Client: What is the target?

Consultant: A DUF1330 domain-containing protein from Bacteroidota, possibly just one domain of it.

Client: I have a 74-residue minibinder for it. Where does it sit?

Target: MKKLLLLLIILFGCSTQSSKNKVGMQFLLDVKYQQKYENAYQEYRENIAPILNGAEMYIAKIDGNGVQGANYINLVTAKNEEHLNSVLEEVLKSKYHSEYHLKIGKEKGDVIVISTVRFEFK

Starting binder: NEIDLRVESNSKEAVVAFLLFVVKQALGDSISDEELEEVRKEIEEKLKNFNLKPQKIELNVGDYTFKVEVIKVN

In silico complex, binder last:
Amino acid sequence: MKKLLLLLIILFGCSTQSSKNKVGMQFLLDVKYQQKYENAYQEYRENIAPILNGAEMYIAKIDGNGVQGANYINLVTAKNEEHLNSVLEEVLKSKYHSEYHLKIGKEKGDVIVISTVRFEFK
Amino acid sequence: NEIDLRVESNSKEAVVAFLLFVVKQALGDSISDEELEEVRKEIEEKLKNFNLKPQKIELNVGDYTFKVEVIKVN
Repeated sequence: MKKLLLLLIILFGCSTQSSKNKVGMQFLLDVKYQQKYENAYQEYRENIAPILNGAEMYIAKIDGNGVQGANYINLVTAKNEEHLNSVLEEVLKSKYHSEYHLKIGKEKGDVIVISTVRFEFK
Repeated sequence: NEIDLRVESNSKEAVVAFLLFVVKQALGDSISDEELEEVRKEIEEKLKNFNLKPQKIELNVGDYTFKVEVIKVN
């Protein structure tokens, strides 16, 4: 699937940046309305692109049964911890983040964050 | 081929899912669903003490070695 190829690029990189010290967050999601979520995410991703500041953000559907009932992954990567924290802070403060949450029904439970992983490639 | 990772989470199950995702991305079509399930079982066993202390685990899958430090956080 195109989504698996994109995730591979994010994790292992096109070689314009060293993957050494690359840091990220993975969110496992339970998404009730999958097409609605994907459409809203696409618009959101376009809107936040200018504030990602070189960080990468991507979603992928988990084929088959997910762990803990998850059916989507949201992955964010940055060149180091300080970069990751800065980008996450900017995104969380943006009007696009709150608008996205509304569109996907986050407060209604239509998307639930099941768990989070923080990682670093050494 | 070596992949060296540090992974922090409050959930063993999330770590297992993340590591399986990394393995699947590294090997692509060269790992079957059956082989991936065996890797899952190996990860779960090697992380049995996840709640007790930091874990350092090694997985050898295909041509890849995954060296992973796993840390439980709140």

Consultant: Its first strand pairs with the target's strand and tail from T116 to K122, while its first helix covers target Q26, V117, F119, I73 and L11. Every structure and effect here is a computed prediction, unconfirmed by experiment. Each variant is compared with the reference, the best design so far.

Client: Does changing binder D to E at position 4 and F to I at position 18 weaken or strengthen the association?

Consultant: The prediction is that it weakens it. E4 keeps the backbone hydrogen bond to target K122, and I18 still meets target Q26, V117 and F119. Isoleucine may fill that surface less well than a ring, though neither substitution is isolated.

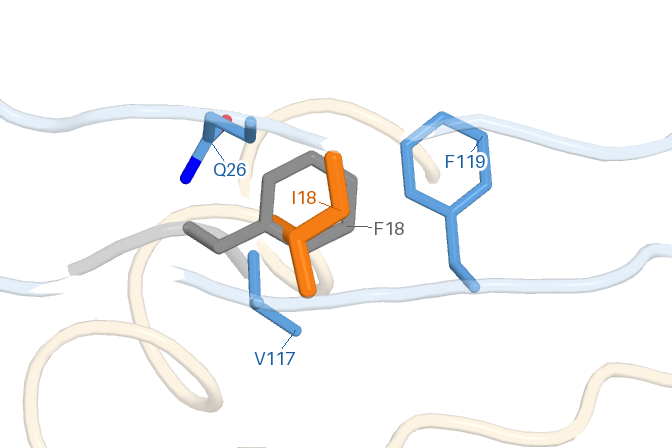
F to I at position 18 beside target Q26, V117 and F119, with the old side chain gray, the new orange and the target blue. In every panel, a dashed line is a polar contact in that particular model; only those that persist from model to model count as bonds in the text.

Client: Would R to Y at position 6, S to K at position 9 and F to Y at position 21 make a stronger or weaker candidate?

Consultant: Much weaker, the predictions suggest, with no reliable placement. In the reference, S9 hydrogen bonds to the target's T116 backbone and F21 lies against target L7, L11 and I73. Disturbing either could matter.

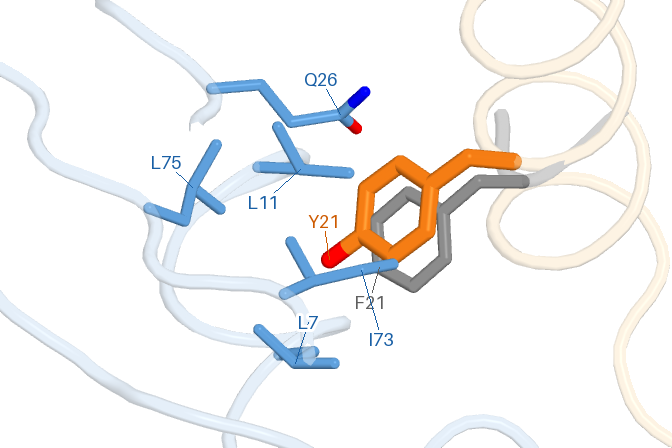
F to Y at position 21, overlaid on the reference pose near target L7, L11 and I73.

Client: How would you describe the impact of L to R at position 5, R to E at position 6 and F to Y at position 21?

Consultant: Strongly negative, most likely, as the modelled complex is uncertain. Arginine puts a charge where L5 meets target F121, and glutamate sits opposite the acidic target E120. Either could be costly, as could the tyrosine.

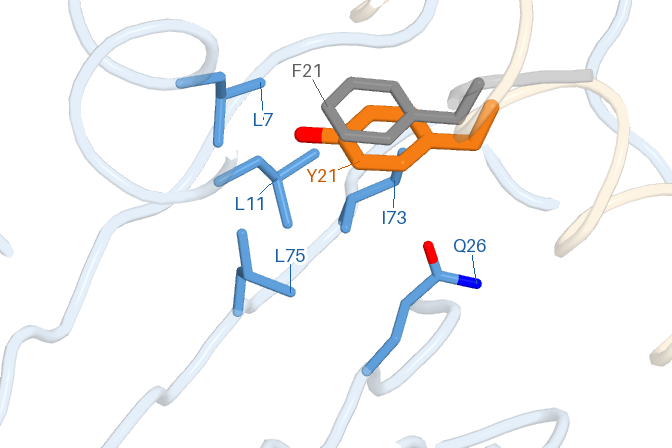
F to Y at position 21, superposed on the reference pose beside target L11, I73 and L75.

Client: In what direction, if any, would S to Q at position 9 and A to V at position 17 move binding?

Consultant: Sharply downward, by prediction, leaving no dependable pose. Both enlarge small residues, S9 against target V117 and A17 against target V67, so crowding is plausible.

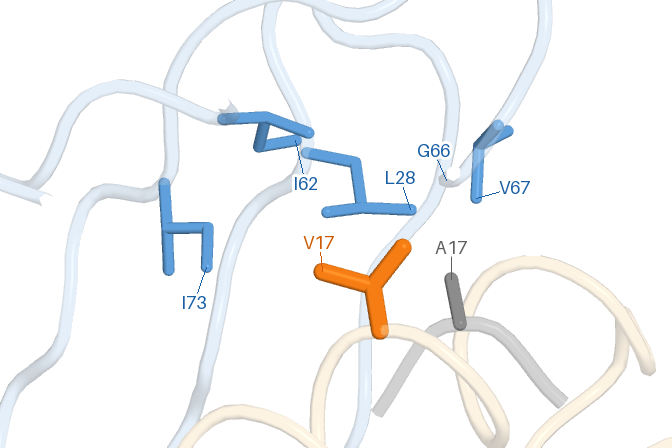
A to V at position 17 near target I62, V67 and I73.

Client: Categorise D to N at position 4, E to D at position 8 and F to Y at position 18: affinity-enhancing, reducing or neutral.

Consultant: Strongly affinity-reducing, as modelled. The backbone bonds to target K122 and R118 survive and Y18 keeps phenylalanine's partners, but binder F21 trades target I73 for L75, and binder Q25 loses its bond to the target's L8 backbone. The added hydroxyl may unsettle the helix's packing.

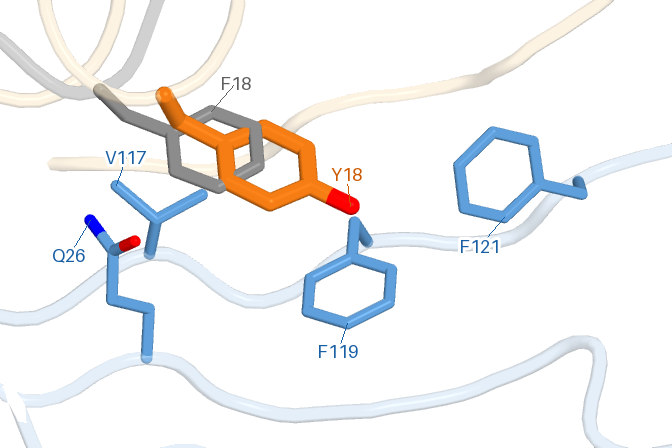
F to Y at position 18 with target Q26, V117 and F119.

Client: Does E to K at position 13 with F to Y at position 18 weaken or strengthen the association?

Consultant: It is expected to weaken it. K13 only grazes target Q68, which glutamate rests against. Y18 adds target L75, but the binder shifts and its Q25 leaves target L8. Again, the hydroxyl may fit this largely nonpolar patch poorly.

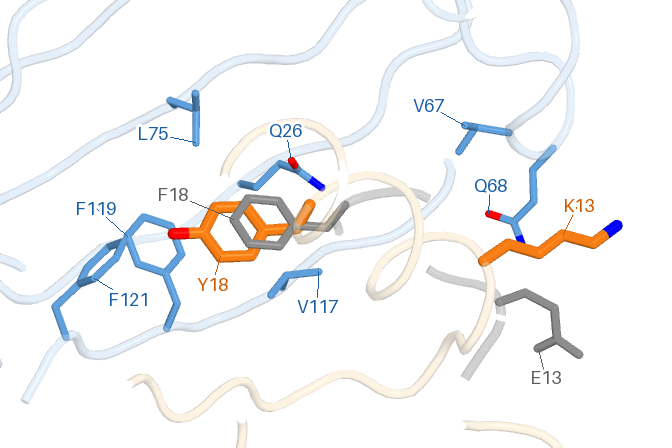
E to K at position 13 and F to Y at position 18 near target V67, Q68, L75 and F119.

Client: Would N to S at position 1, E to N at position 13 and N to H at position 51 give a stronger or weaker candidate?

Consultant: Neither; it looks about equivalent in the predictions. Positions 1 and 51 have no lasting target contact before or after. N13 gives up the contact with target Q68, which therefore seems dispensable.

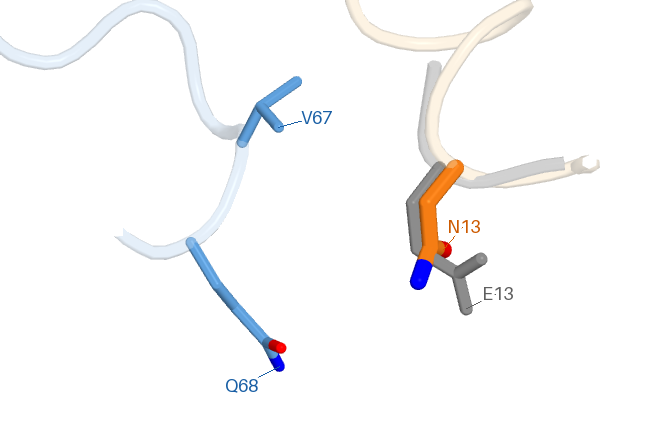
E to N at position 13 beside target V67 and Q68.

Client: What is the impact of S to F at position 9 and Q to Y at position 25?

Consultant: Very negative, by prediction, and the binder finds no convincing position. Phenylalanine cannot make serine's side-chain bond to target T116, and tyrosine brings bulk where glutamine meets target L8, L11 and F12.

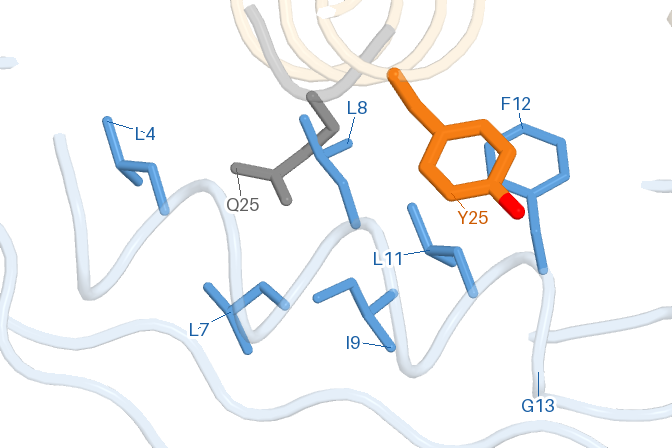
Q to Y at position 25 near target L8, L11 and F12.

Client: Which way would F to A at position 18 and E to H at position 69 move binding?

Consultant: Far downward, as computed. A18 keeps only target V117, losing Q26 and F119, while H69 loses the salt bridge to target K122. The binder shifts, perhaps because removing the ring leaves a hollow.

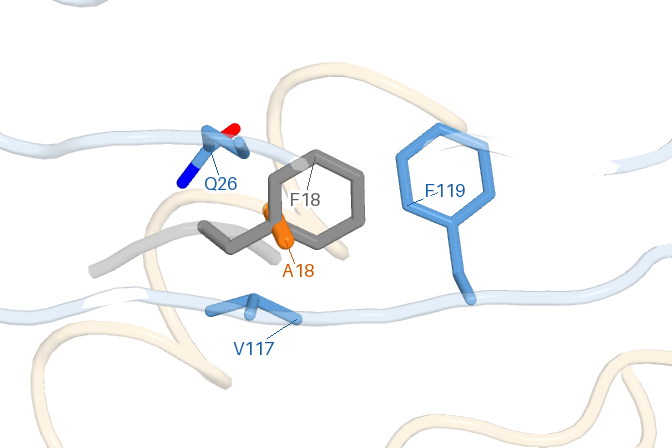
F to A at position 18 facing target Q26, V117 and F119.

Client: Categorise E to M at position 8 with A to K at position 14.

Consultant: Predicted to be strongly affinity-reducing, with no trustworthy pose. E8 binds target R118 through its backbone, which methionine could also do. A14 is lightly ringed by target Q26, L28, S115 and V117, so I suspect lysine lacks room.

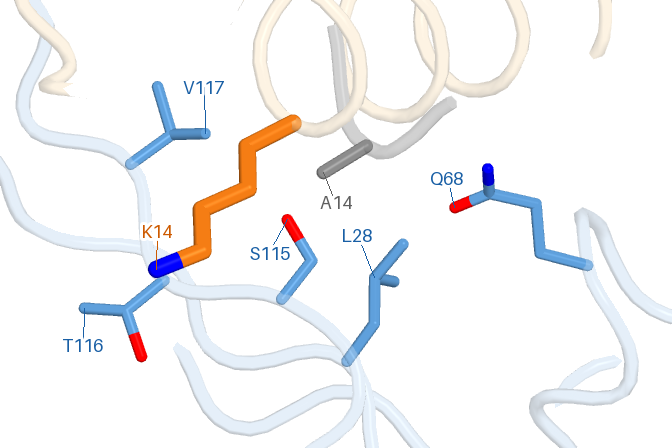
A to K at position 14 among target L28, S115 and V117.

Client: Do S to I at position 9, E to W at position 13 and Q to M at position 25 weaken or strengthen the association?

Consultant: They are predicted to weaken it greatly, leaving the placement unresolved. Methionine might suit target L11 and F12, but isoleucine lacks the hydroxyl for target T116, and tryptophan adds bulk beside target Q68.

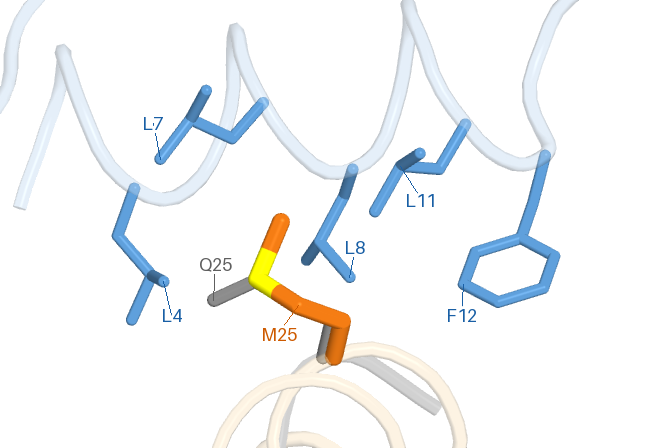
Q to M at position 25 beside target L8, L11 and F12.

Client: Would S to Q at position 9, F to Y at position 18 and E to Y at position 69 be a stronger or weaker candidate?

Consultant: Far weaker, it seems from the prediction, which settles on no pose. Two substitutions recur from earlier losing variants, and the third removes the charge that pairs with target K122. Their shares cannot be separated.

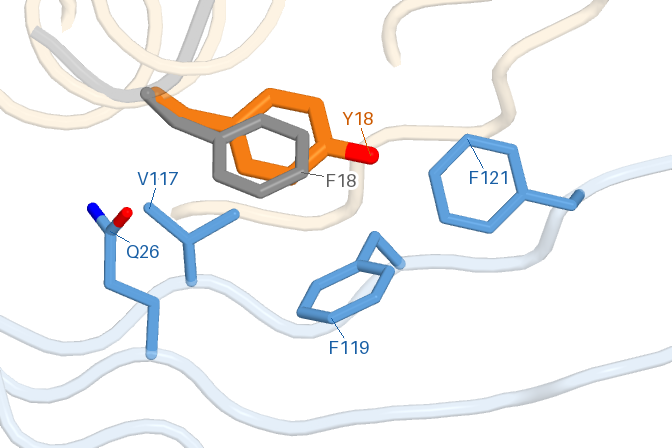
F to Y at position 18, placed on the reference pose near target Q26, V117 and F119.

Client: How would you describe the impact of D to E at position 4 and E to N at position 13?

Consultant: Negligible, most likely, going by the model. E4 retains the backbone bond to target K122, and N13 drops target Q68 at little apparent cost. That points to isoleucine at position 18 as the first variant's problem.

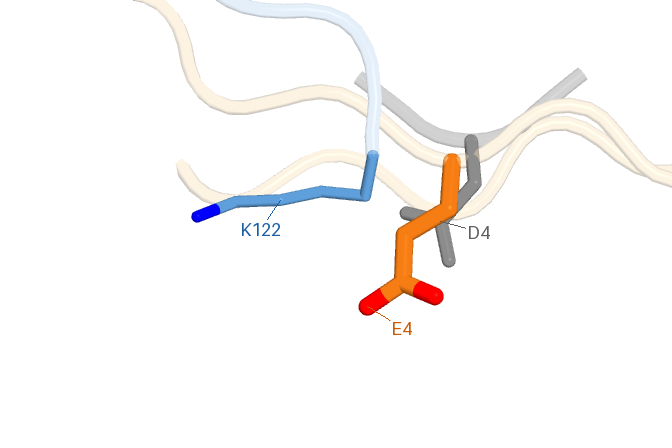
D to E at position 4 beside target K122.

Client: In what direction would L to A at position 5, V to R at position 22 and R to Q at position 40 move binding?

Consultant: Downward, in the prediction. A5 still touches target F121, R22 reaches target F119 and F121, and position 40 stays clear. But the binder shifts and its Q25 leaves target L8. A charge may be a poor exchange for leucine's bulk beside those rings.

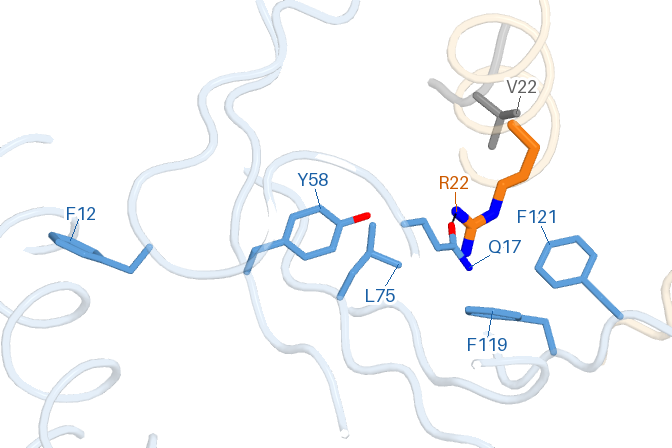
V to R at position 22 near target F12, F119 and F121.

Client: Categorise E to D at position 8, A to G at position 14 and Q to E at position 25.

Consultant: Affinity-enhancing, as predicted, and this becomes the reference. D8 keeps the backbone bond to target R118, and binder R6 gains a salt bridge with target E120. E25 lets go of target L8 and L11, so those contacts appear optional. Glycine may ease a tight fit near target Q26 and V117, though no substitution can take sole credit.

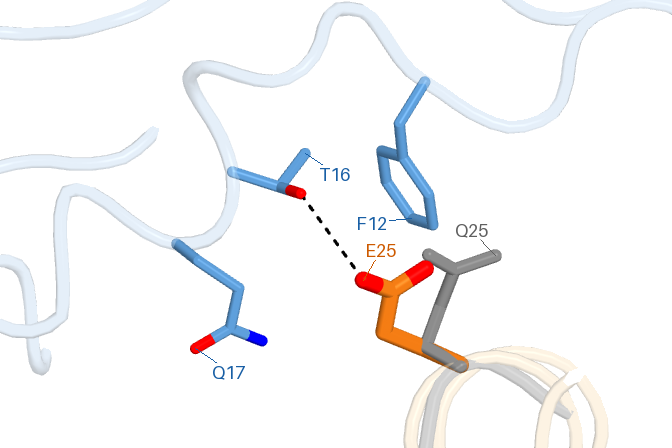
Q to E at position 25 near target F12, T16 and Q17, with the old binder overlaid on the new pose.

Client: Does D to E at position 8 with F to H at position 21 weaken or strengthen the association?

Consultant: It is predicted to strengthen it, and both carry forward into the new reference. E8, restored, keeps its backbone bond. H21 leaves target L7, stays against target I73 and L75, and hydrogen bonds to target Y58, which phenylalanine's ring cannot do. The binder shifts, letting the backbones of its G14 and F18 bond to target Q26. These bonds plausibly outweigh the lost salt bridges to target E120 and K122.

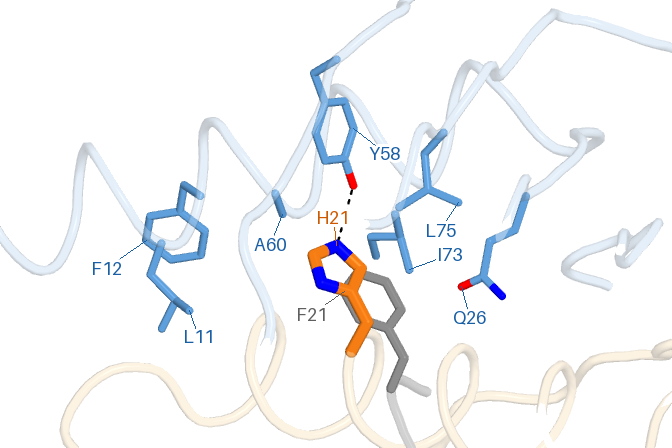
F to H at position 21 with target Y58, I73 and L75.

Client: Would S to L at position 9, A to N at position 26 and E to L at position 44 make a stronger or weaker candidate?

Consultant: Much weaker, as modelled. Positions 26 and 44 lose only glancing contacts, but L9 loses both the target's T116 backbone and V117, and binder F18 also leaves V117. Binder N10 picks up a bond to target T116, apparently without compensating.

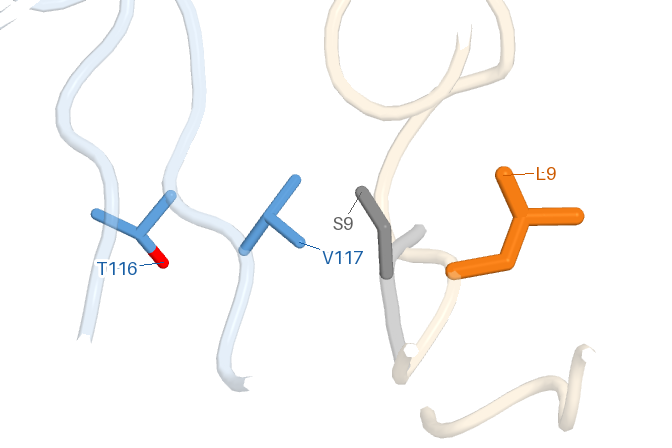
S to L at position 9 beside target T116 and V117.

Client: What is the impact of D to E at position 4 and G to Q at position 14?

Consultant: Strongly negative, the prediction indicates. E4 keeps its contacts. Q14 presses on target L28, S115 and V117, the binder shifts, and the bonds to target Q26 and Y58 disappear. With E4 tolerated earlier, glutamine probably props the helix away.

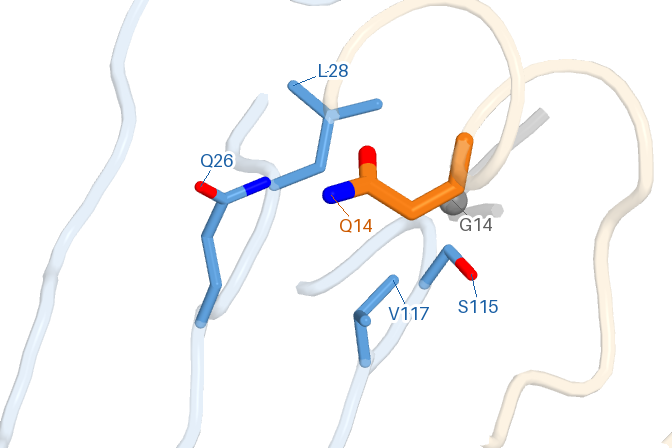
G to Q at position 14 among target Q26, L28, S115 and V117.

Client: Which design is best overall?

Consultant: The one carrying A to G at position 14, F to H at position 21 and Q to E at position 25. Its modelled interface is confident, and its predicted binding is far better than the starting design's.

Final binder: NEIDLRVESNSKEGVVAFLLHVVKEALGDSISDEELEEVRKEIEEKLKNFNLKPQKIELNVGDYTFKVEVIKVN

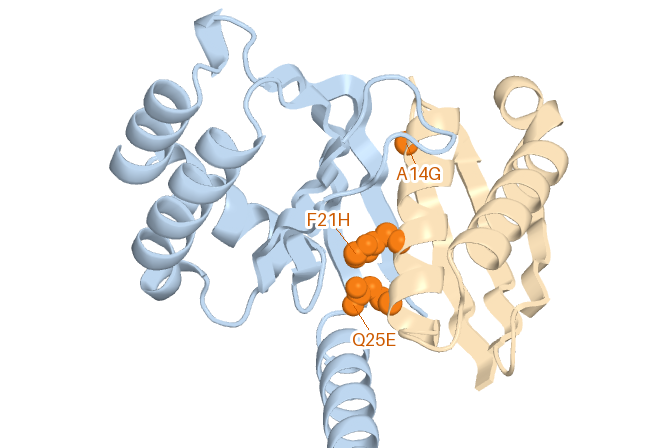
The final complex, target pale blue and binder pale orange, with side chains that differ from the start as orange spheres.

Client: So what does this target want?

Consultant: The predictions favor a strand whose positions 4, 6 and 8 make backbone bonds to target K122, E120 and R118, with nonpolar I3 and L5 against target F121 and a small hydroxyl at position 9 for target T116. On the helix, they favor glycine at 14 for a close approach to target Q26, phenylalanine at 18 over target V117 and F119, and histidine at 21 for target Y58. Position 13 appears more forgiving. Avoid larger residues at 9, long side chains at 14, and replacing F18: every such variant fares worse, although always alongside other substitutions.